The binder covered a patch of a tail assembly chaperone where helices meet neighbouring loops. This surface mixes aliphatic and aromatic side chains with polar ones, and its backbone offers further partners for hydrogen bonds.

Target sequence: MTDDIIQPPVIERAKVFINGVEVNPDDYAPAPVIDTKITRLAFLERFTDTEAVQVDLASQGATVEAATMRRFMQKVNAATFIDLSRPDTIDGVNALAAYGFFTVERASEILTAPIQEIELP

The starting design was a helical minibinder of 80 residues: SSKEERKKLLQELYDALKPNYDVKEEAQDDEEIKEVLREGKKKLKEIAKTGDTQKFADTNLKVMSDALKLKAKKEAEKAQ

Modelled complex:
């Protein structure tokens, strides 16, 4: 009895497809206006222990690359809060991905994971 | 920490870095850049066995810096 029927996009699950990509319709609502500032501790906690150890060890060298990482960490340590939307924050996290401490996808997770109440200044 | 503890740490760091290196290598079209990444990953694996934490970290940065510089050079040559 059952033919293979090509139906509108939700055949087996209640999902929406846009341009052939499965999406959550809530992801396409206008973004709420939210504060993008988190505490310095919260920012540091977004990194795994392995990521943090790798960055710390690499920052200890005498090379220009190590000095660049030390400068980034100095800016973080001097900040009252970390603004995830600031270009220098974004550039700093992306530079760590470029140096291989984590993937570009992981860098995006660090920068864009939803901010939790405990992270607010 | 003991040399054994440092070797264990570096093995854990290498295991975490290896997928990164593999993803970055697969994303490159340029064979010279791929080779820099492959040789770098090989060096890190061997350094991890020695427990030399500073050499491991310095090598990782150098390999990635070299790969980035080489990519920038090749892109500049295409822009001419």
């Amino acid at each position: 009895m059952t033919d293979d029927i090509i139906q509108p996009p939700v055949i087996e699950r209640a999902k929406v497809f846009i341009n052939g990509v499965e999406v959550n319709p809530d992801d396409y609502a206008p973004a709420p206006v939210i504060d993008t500032k988190i505490t310095r501790l919260a920012f540091l906690e977004r990194f795994t222990d392995t990521e943090a150890v790798q960055v710390d060890l690499a920052s200890q060298g005498a090379t220009v690359e190590a000095a660049t990482m030390r400068r980034f960490m100095q800016k973080v340590n001097a900040a009252t809060f970390i603004d995830l939307s600031r270009p220098d924050t974004i550039d700093g996290v992306n530079a760590l991905a470029a140096y291989g401490f984590f993937t570009v996808e992981r860098a995006s997770e660090i920068l864009t994971a939803p901010i939790q109440e405990i992270e607010l200044p | 920490s003991s040399k054994e503890e440092r070797k264990k740490l570096l093995q854990e760091l290498y295991d975490a870095l290896k997928p990164n290196y593999d993803v970055k290598e697969e994303a490159q079209d340029d064979e010279e850049i791929k080779e820099v990444l492959r040789e770098g990953k090989k060096k890190l694996k061997e350094i991890a066995k020695t427990g030399d934490t500073q050499k491991f970290a310095d090598t990782n940065l150098k390999v990635m810096s070299d790969a980035l510089k080489l990519k920038a050079k090749k892109e500049a040559e295409k822009a001419q």

All structures and binding effects described here were predicted by computer, and none was measured. Each trial mutated the best design so far and was compared with it.

## Trial 1: K24Y

K24Y replaced a lysine in the binder's first helix with tyrosine. The starting design had no reliable placement on the target, so Lys24 had no assignable contacts. Predicted affinity fell, and the mutation was dropped. The variant could not be placed reliably either, leaving the decline unexplained.

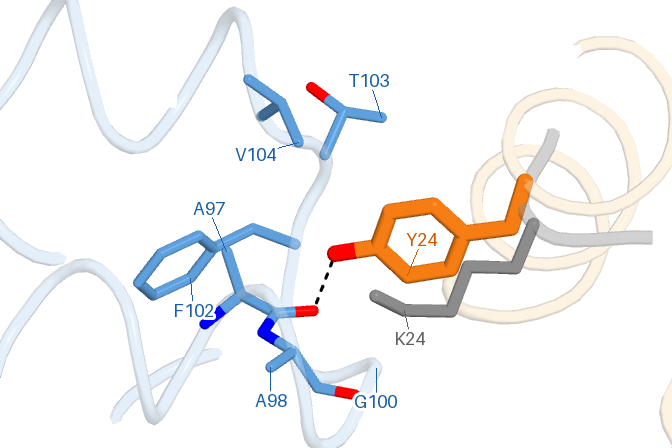
K24Y near target Ala97, Ala98 and Phe102, with the old side chain gray, the new one orange and target residues blue. In every panel, a dashed line is a polar contact in that particular model; only those that persist from model to model count as bonds in the text.

## Trial 2: M64H

M64H changed a methionine in the binder's third helix, likewise without known partners. The variant was predicted to bind more tightly and became the best design so far. His64 lay against target Tyr99 and Gly100 and hydrogen-bonded to the Tyr99 backbone. Glycine leaves the main chain exposed, and a flat ring may settle there better than a flexible methionine.

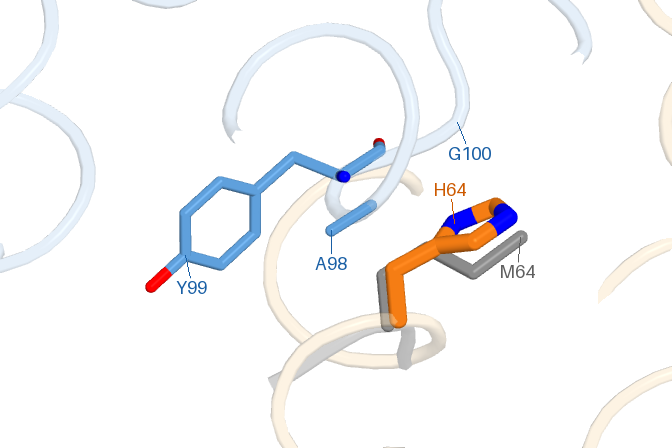
M64H beside target Ala98, Tyr99 and Gly100.

## Trial 3: N60H

One turn earlier in that helix, N60H replaced an asparagine that only grazed target Tyr99, Gly100 and Phe101. Predicted affinity rose sharply, and both histidines were carried forward.

His60 hydrogen-bonded to the backbone of target Tyr99 and rested against Gly100 and Phe101. Elsewhere, binder Leu61 gained contact with target Met69, while binder Asn20 lost contact with target Thr103. Histidine reaches farther than asparagine and presents a broader face, which probably let it bond and pack at once.

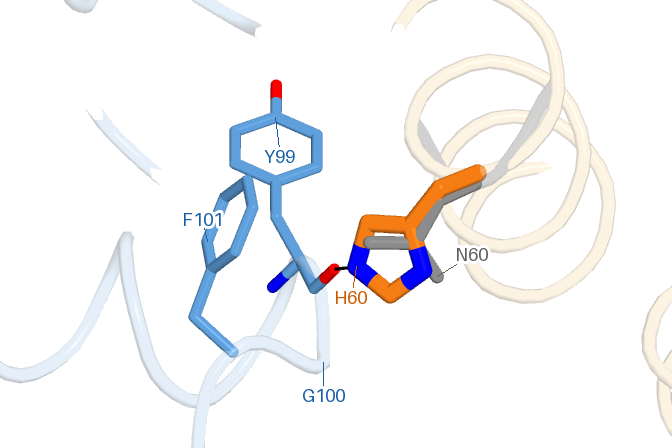
N60H beside target Tyr99, Gly100 and Phe101.

## Trial 4: K24Y

K24Y was tried again, now in a design where Lys24 hydrogen-bonded to the backbone of target Ala97 and Ala98. The variant ranked lower and was set aside. Tyr24 bonded to the backbone of target Ala97 and Phe102 and touched Gly100, Phe102 and Thr103, so broader contact did not ensure improvement. The two alanines end a target helix, where free carbonyl groups may welcome lysine's positive charge.

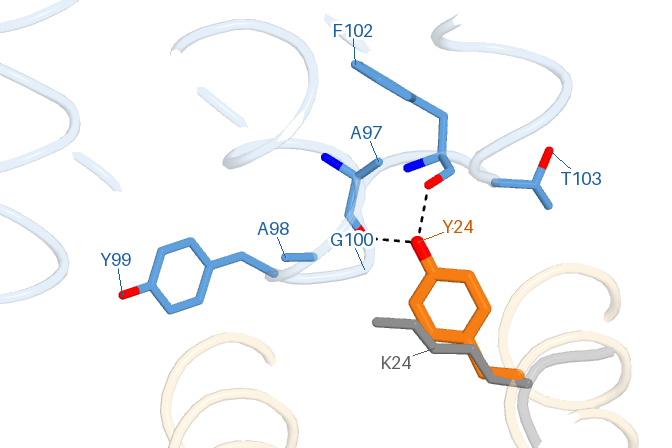
K24Y with target Ala97, Ala98, Gly100, Phe102 and Thr103.

## Trial 5: N20D/L61F/H64M

N20D/L61F/H64M altered both contacting helices. Binder Asn20 had bonded to the backbone of target Phe101 and touched Phe102. Binder Leu61 had nestled among target Ala58, Glu65, Ala66, Met69, Tyr99 and Phe101, while binder His64 had engaged target Tyr99 and Gly100.

Predicted affinity fell steeply, and none of the mutations was kept. No dependable binding arrangement remained. Undoing the earlier gain at position 64 plausibly contributed, but its effect could not be separated from those of the new charge and extra bulk.

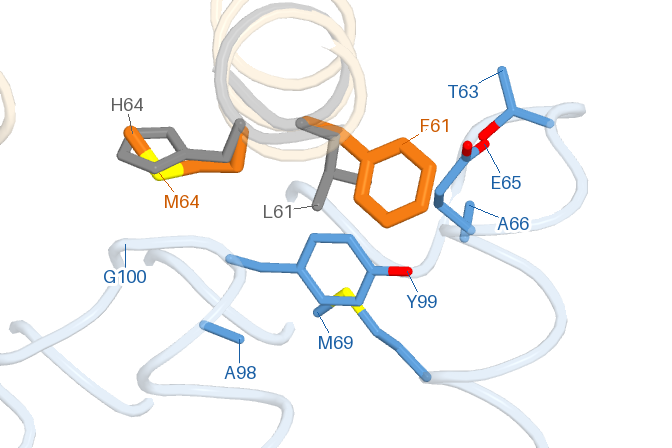
L61F and H64M, overlaid on the earlier design's pose, near target Glu65, Met69, Tyr99 and Gly100.

## Trial 6: K24M

K24M removed the amino group with which the binder's lysine could bond to target Ala97 and Ala98. This variant was predicted to bind much more weakly, so lysine stayed. Met24 touched only target Gly100, although binder Ala16 gained contact with target Thr50. Methionine is also long and flexible, which suggests that the missing polar tip was the problem.

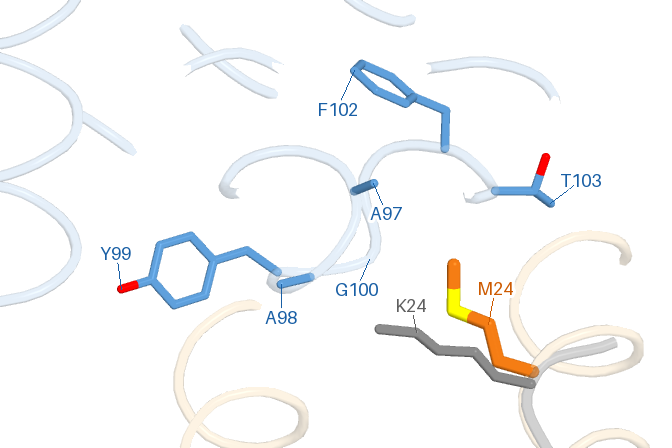
K24M near target Ala97, Ala98 and Gly100.

## Trial 7: L17H/Q54L/H64A

Before L17H/Q54L/H64A, binder Leu17 leaned on target Gln54, the binder's own Gln54 met target Gln60, and binder His64 covered target Tyr99 and Gly100. The combination ranked far lower and was discarded. Its position on the target was uncertain. Alanine left no ring at position 64, a possible cause, though either accompanying mutation could also have mattered.

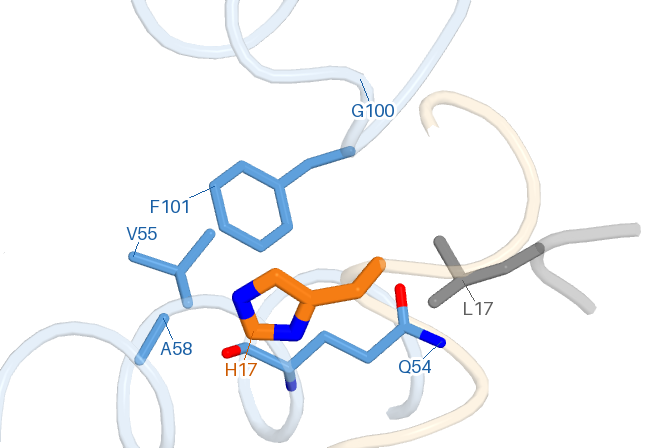
L17H, superimposed on the earlier design's pose, near target Gln54, Ala58 and Phe101.

## Trial 8: L13T/A16Y/K24Y

L13T/A16Y/K24Y reworked the first helix. Binder Leu13 had packed against target Val53 and Gln54, bonding to the latter through its own backbone. Binder Ala16 had skimmed target Thr50 and Gln54, and binder Lys24 had bonded to target Ala97 and Ala98.

A large fall in predicted affinity ruled the set out, and no trustworthy interface emerged. Threonine offers less nonpolar surface than leucine, and tyrosine needs much more room than alanine, so both lost packing and crowding were possible.

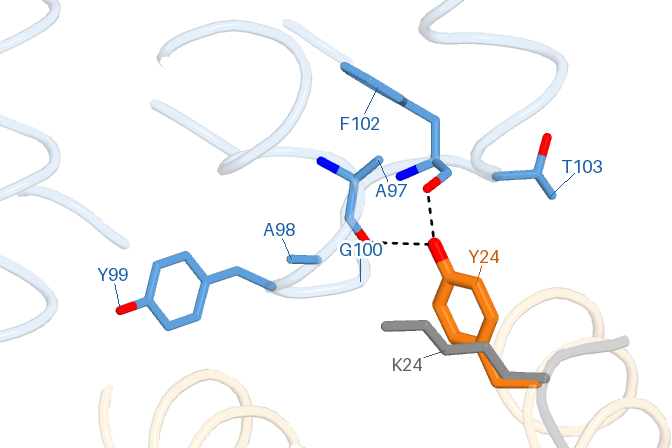
K24Y beside target Ala97, Ala98, Tyr99 and Phe102.

## Trial 9: L13K/L17M/L68Y

L13K/L17M/L68Y replaced three binder leucines. Leu13 had contacted target Val53 and Gln54, Leu17 that same glutamine, and Leu68, in the third helix, target Ala98 and Tyr99. Much weaker binding was predicted, and the leucines were retained.

The binder had moved to a different position, with its Lys13 against target Ser85, its Met17 against target Pro87 and Ile90, and its Tyr68 against target Ala98. These new partners probably reflected disruption of the original fit.

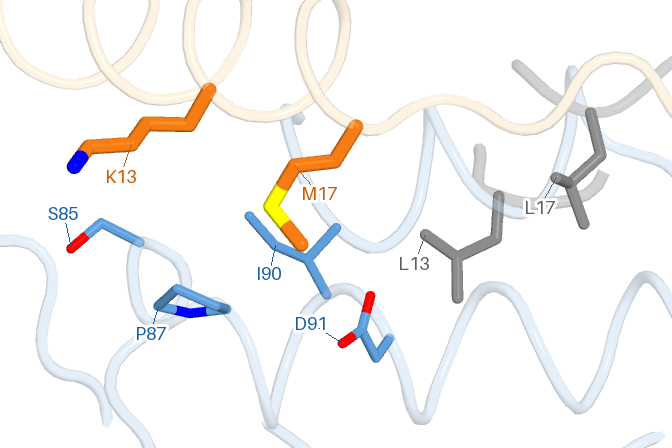
L17M and L13K near target Ser85, Pro87 and Ile90, with the old binder laid onto the new pose.

## Trial 10: H60L

H60L exchanged the binder histidine that bonded to target Tyr99 and lay over Gly100 and Phe101. Predicted affinity fell sharply, so His60 remained. The variant lacked a convincing binding mode. Leucine's side chain cannot form hydrogen bonds, and the shorter asparagine had hardly reached the target, so this site appeared to need polarity together with reach or a flat shape.

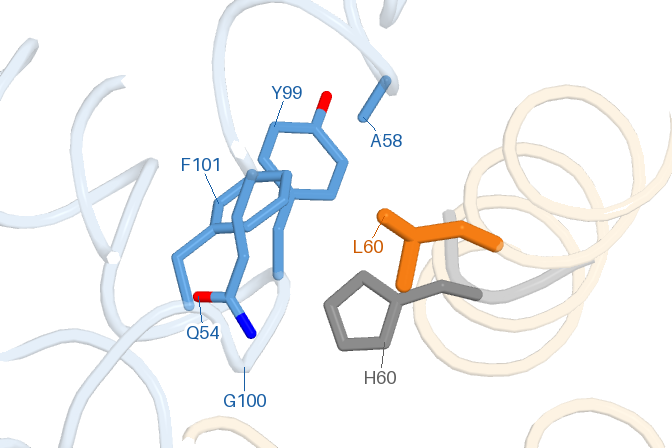
H60L with target Tyr99, Gly100 and Phe101.

## Trial 11: L61Y

L61Y enlarged the binder leucine surrounded by target Ala58, Glu65, Ala66, Met69, Tyr99 and Phe101. The variant ranked far lower and was rejected. Its contacts could not be assigned with confidence. Tyrosine was probably too bulky for this largely nonpolar hollow, a reading also consistent with the earlier combination containing L61F.

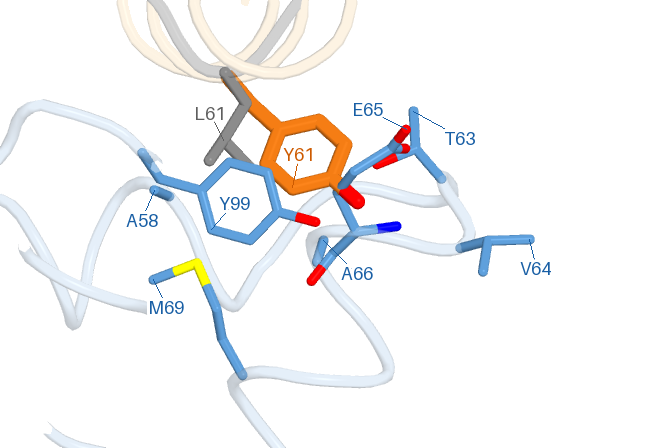
L61Y, overlaid on the earlier design's pose, among target Ala58, Glu65, Ala66, Met69 and Tyr99.

## Trial 12: L68Y

L68Y, this time alone, replaced the binder leucine resting on target Ala98 and Tyr99. The design was predicted to bind far more weakly and was not kept. Tyr68 made no consistent contact with the target. Its long, rigid side chain may have been unable to fit where the compact leucine sat.

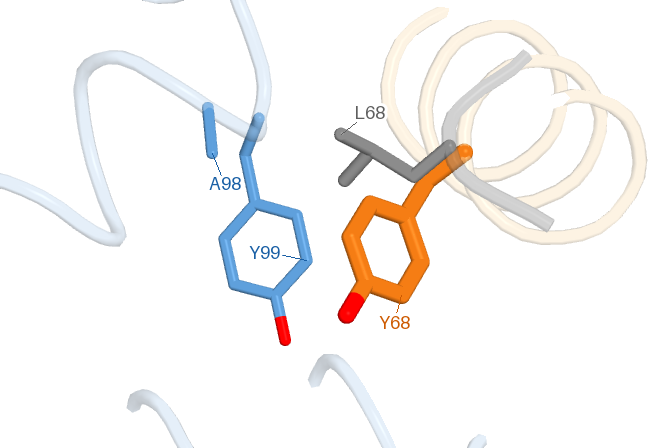
L68Y beside target Ala98 and Tyr99.

## Trial 13: L13F/L17H/K69T

L13F/L17H/K69T changed the two binder leucines that together covered target Val53 and Gln54, plus a third-helix lysine that just brushed target Glu65. Predicted affinity fell a long way, leaving the best design so far unchanged. No reliable complex was found. Rings may have fitted poorly in place of the leucines, but no mutation was tested separately.

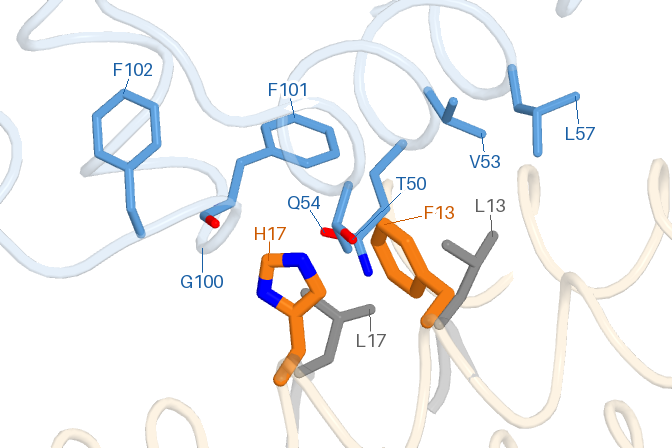
L13F and L17H, placed on the earlier design's pose, near target Val53, Gln54 and Phe101.

## Trial 14: L13V/D58Y/L61D

L13V/D58Y/L61D affected binder Leu13 beside target Val53 and Gln54, binder Asp58 in marginal contact with target Gly61, and binder Leu61 in its hollow. The variant ranked much lower and was abandoned. It had no well-defined position on the target. Burying aspartate among nonpolar groups is costly, making L61D a likely but unproven contributor.

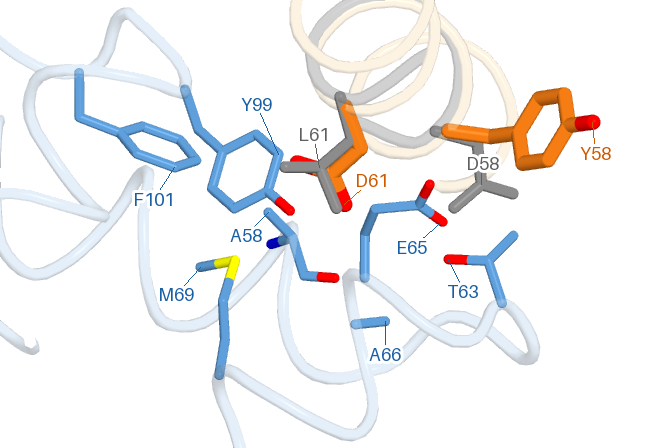
L61D and D58Y, superimposed on the earlier design's pose, near target Ala58, Glu65, Met69 and Phe101.

## Trial 15: P19E/K24Y/H64F

P19E/K24Y/H64F replaced a first-helix proline with no lasting target contact, the lysine bonded to target Ala97 and Ala98, and the histidine engaging target Tyr99 and Gly100. Predicted affinity rose, and all three mutations entered the best design so far.

Glu19 also lacked a steady partner. Tyr24 bonded to the backbone of target Ala97 and Phe102 and touched Gly100 and Thr103. Binder Phe64 still covered target Tyr99 and Gly100 without histidine's hydrogen bond, suggesting that a ring sufficed there. Binder Asn20 gained a bond to the backbone of target Gly100.

Removing proline may have steadied the helix, although no single mutation could be credited. K24Y had twice ranked lower alone, so its companions either changed its effect or outweighed its cost.

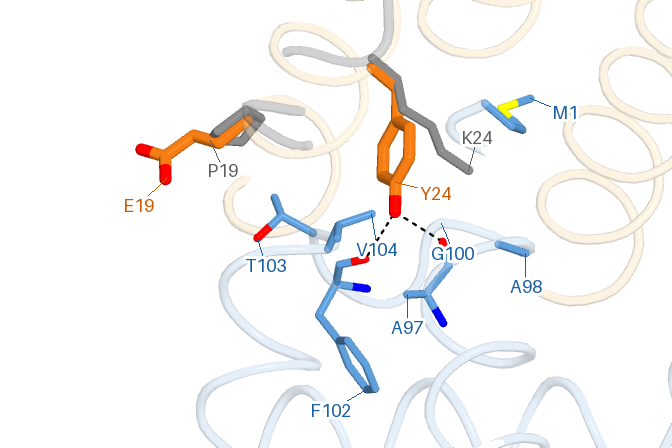
K24Y and P19E with target Ala97, Gly100, Phe102 and Thr103.

## Trial 16: L13N/Y24H/L68V

L13N/Y24H/L68V altered binder Leu13 against target Val53 and Gln54, binder Tyr24 along target Ala97 and the following loop, and binder Leu68 against target Ala98 and Tyr99. The variant was predicted to bind much more weakly and was dropped.

Asn13 touched only target Gln54. Binder His24 kept tyrosine's hydrogen bonds but lost its packing, and binder Val68 scarcely reached target Ala98. The smaller side chains probably gave up too much close contact between them.

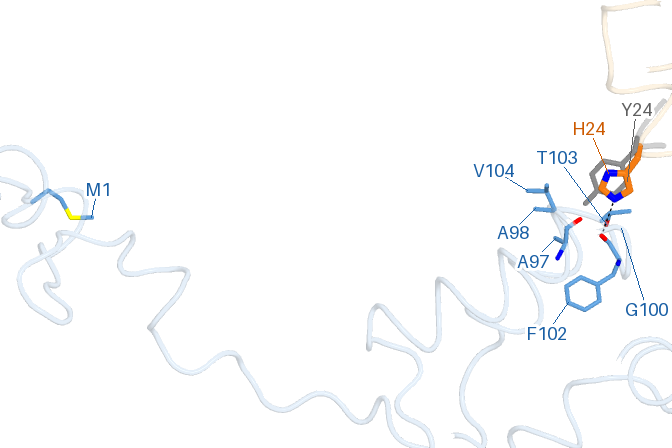
Y24H near target Ala97, Gly100, Phe102 and Thr103.

## The best design and what the predictions favor

The best design overall came from trial 15. It carried P19E/K24Y/N60H/M64F relative to the start, ranked far higher, and had a confidently predicted interface.

Final sequence: SSKEERKKLLQELYDALKENYDVYEEAQDDEEIKEVLREGKKKLKEIAKTGDTQKFADTHLKVFSDALKLKAKKEAEKAQ

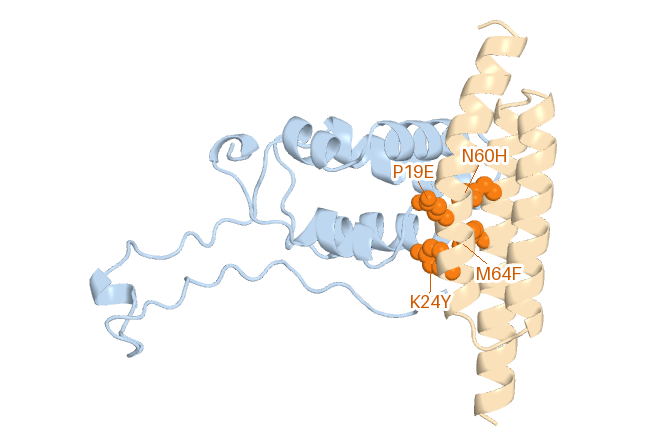
The final complex, with the target pale blue, the binder pale orange and side chains that differ from the start shown as orange spheres.

The predictions favored a binder that engaged the target's backbone from Ala97 to Phe102. On the binder, this meant histidine at position 60, a ring at 64, and hydrogen-bonding side chains such as asparagine at 20 and lysine or tyrosine at 24. Tyrosine was favored only alongside Glu19 and Phe64.

Leucine was preferred at binder position 61, in the hollow by target Met69, and at 68, against target Ala98 and Tyr99. Binder Leu13 and Leu17 covered the area around target Gln54, though they were tested only in combinations. Binder Val23, Gln54, Ala57 and Ser65 completed the interface. The predictions argued against tyrosine at 61 or 68, leucine at 60 and methionine at 24, and more tentatively against charge at 61 or smaller replacements for the interface leucines.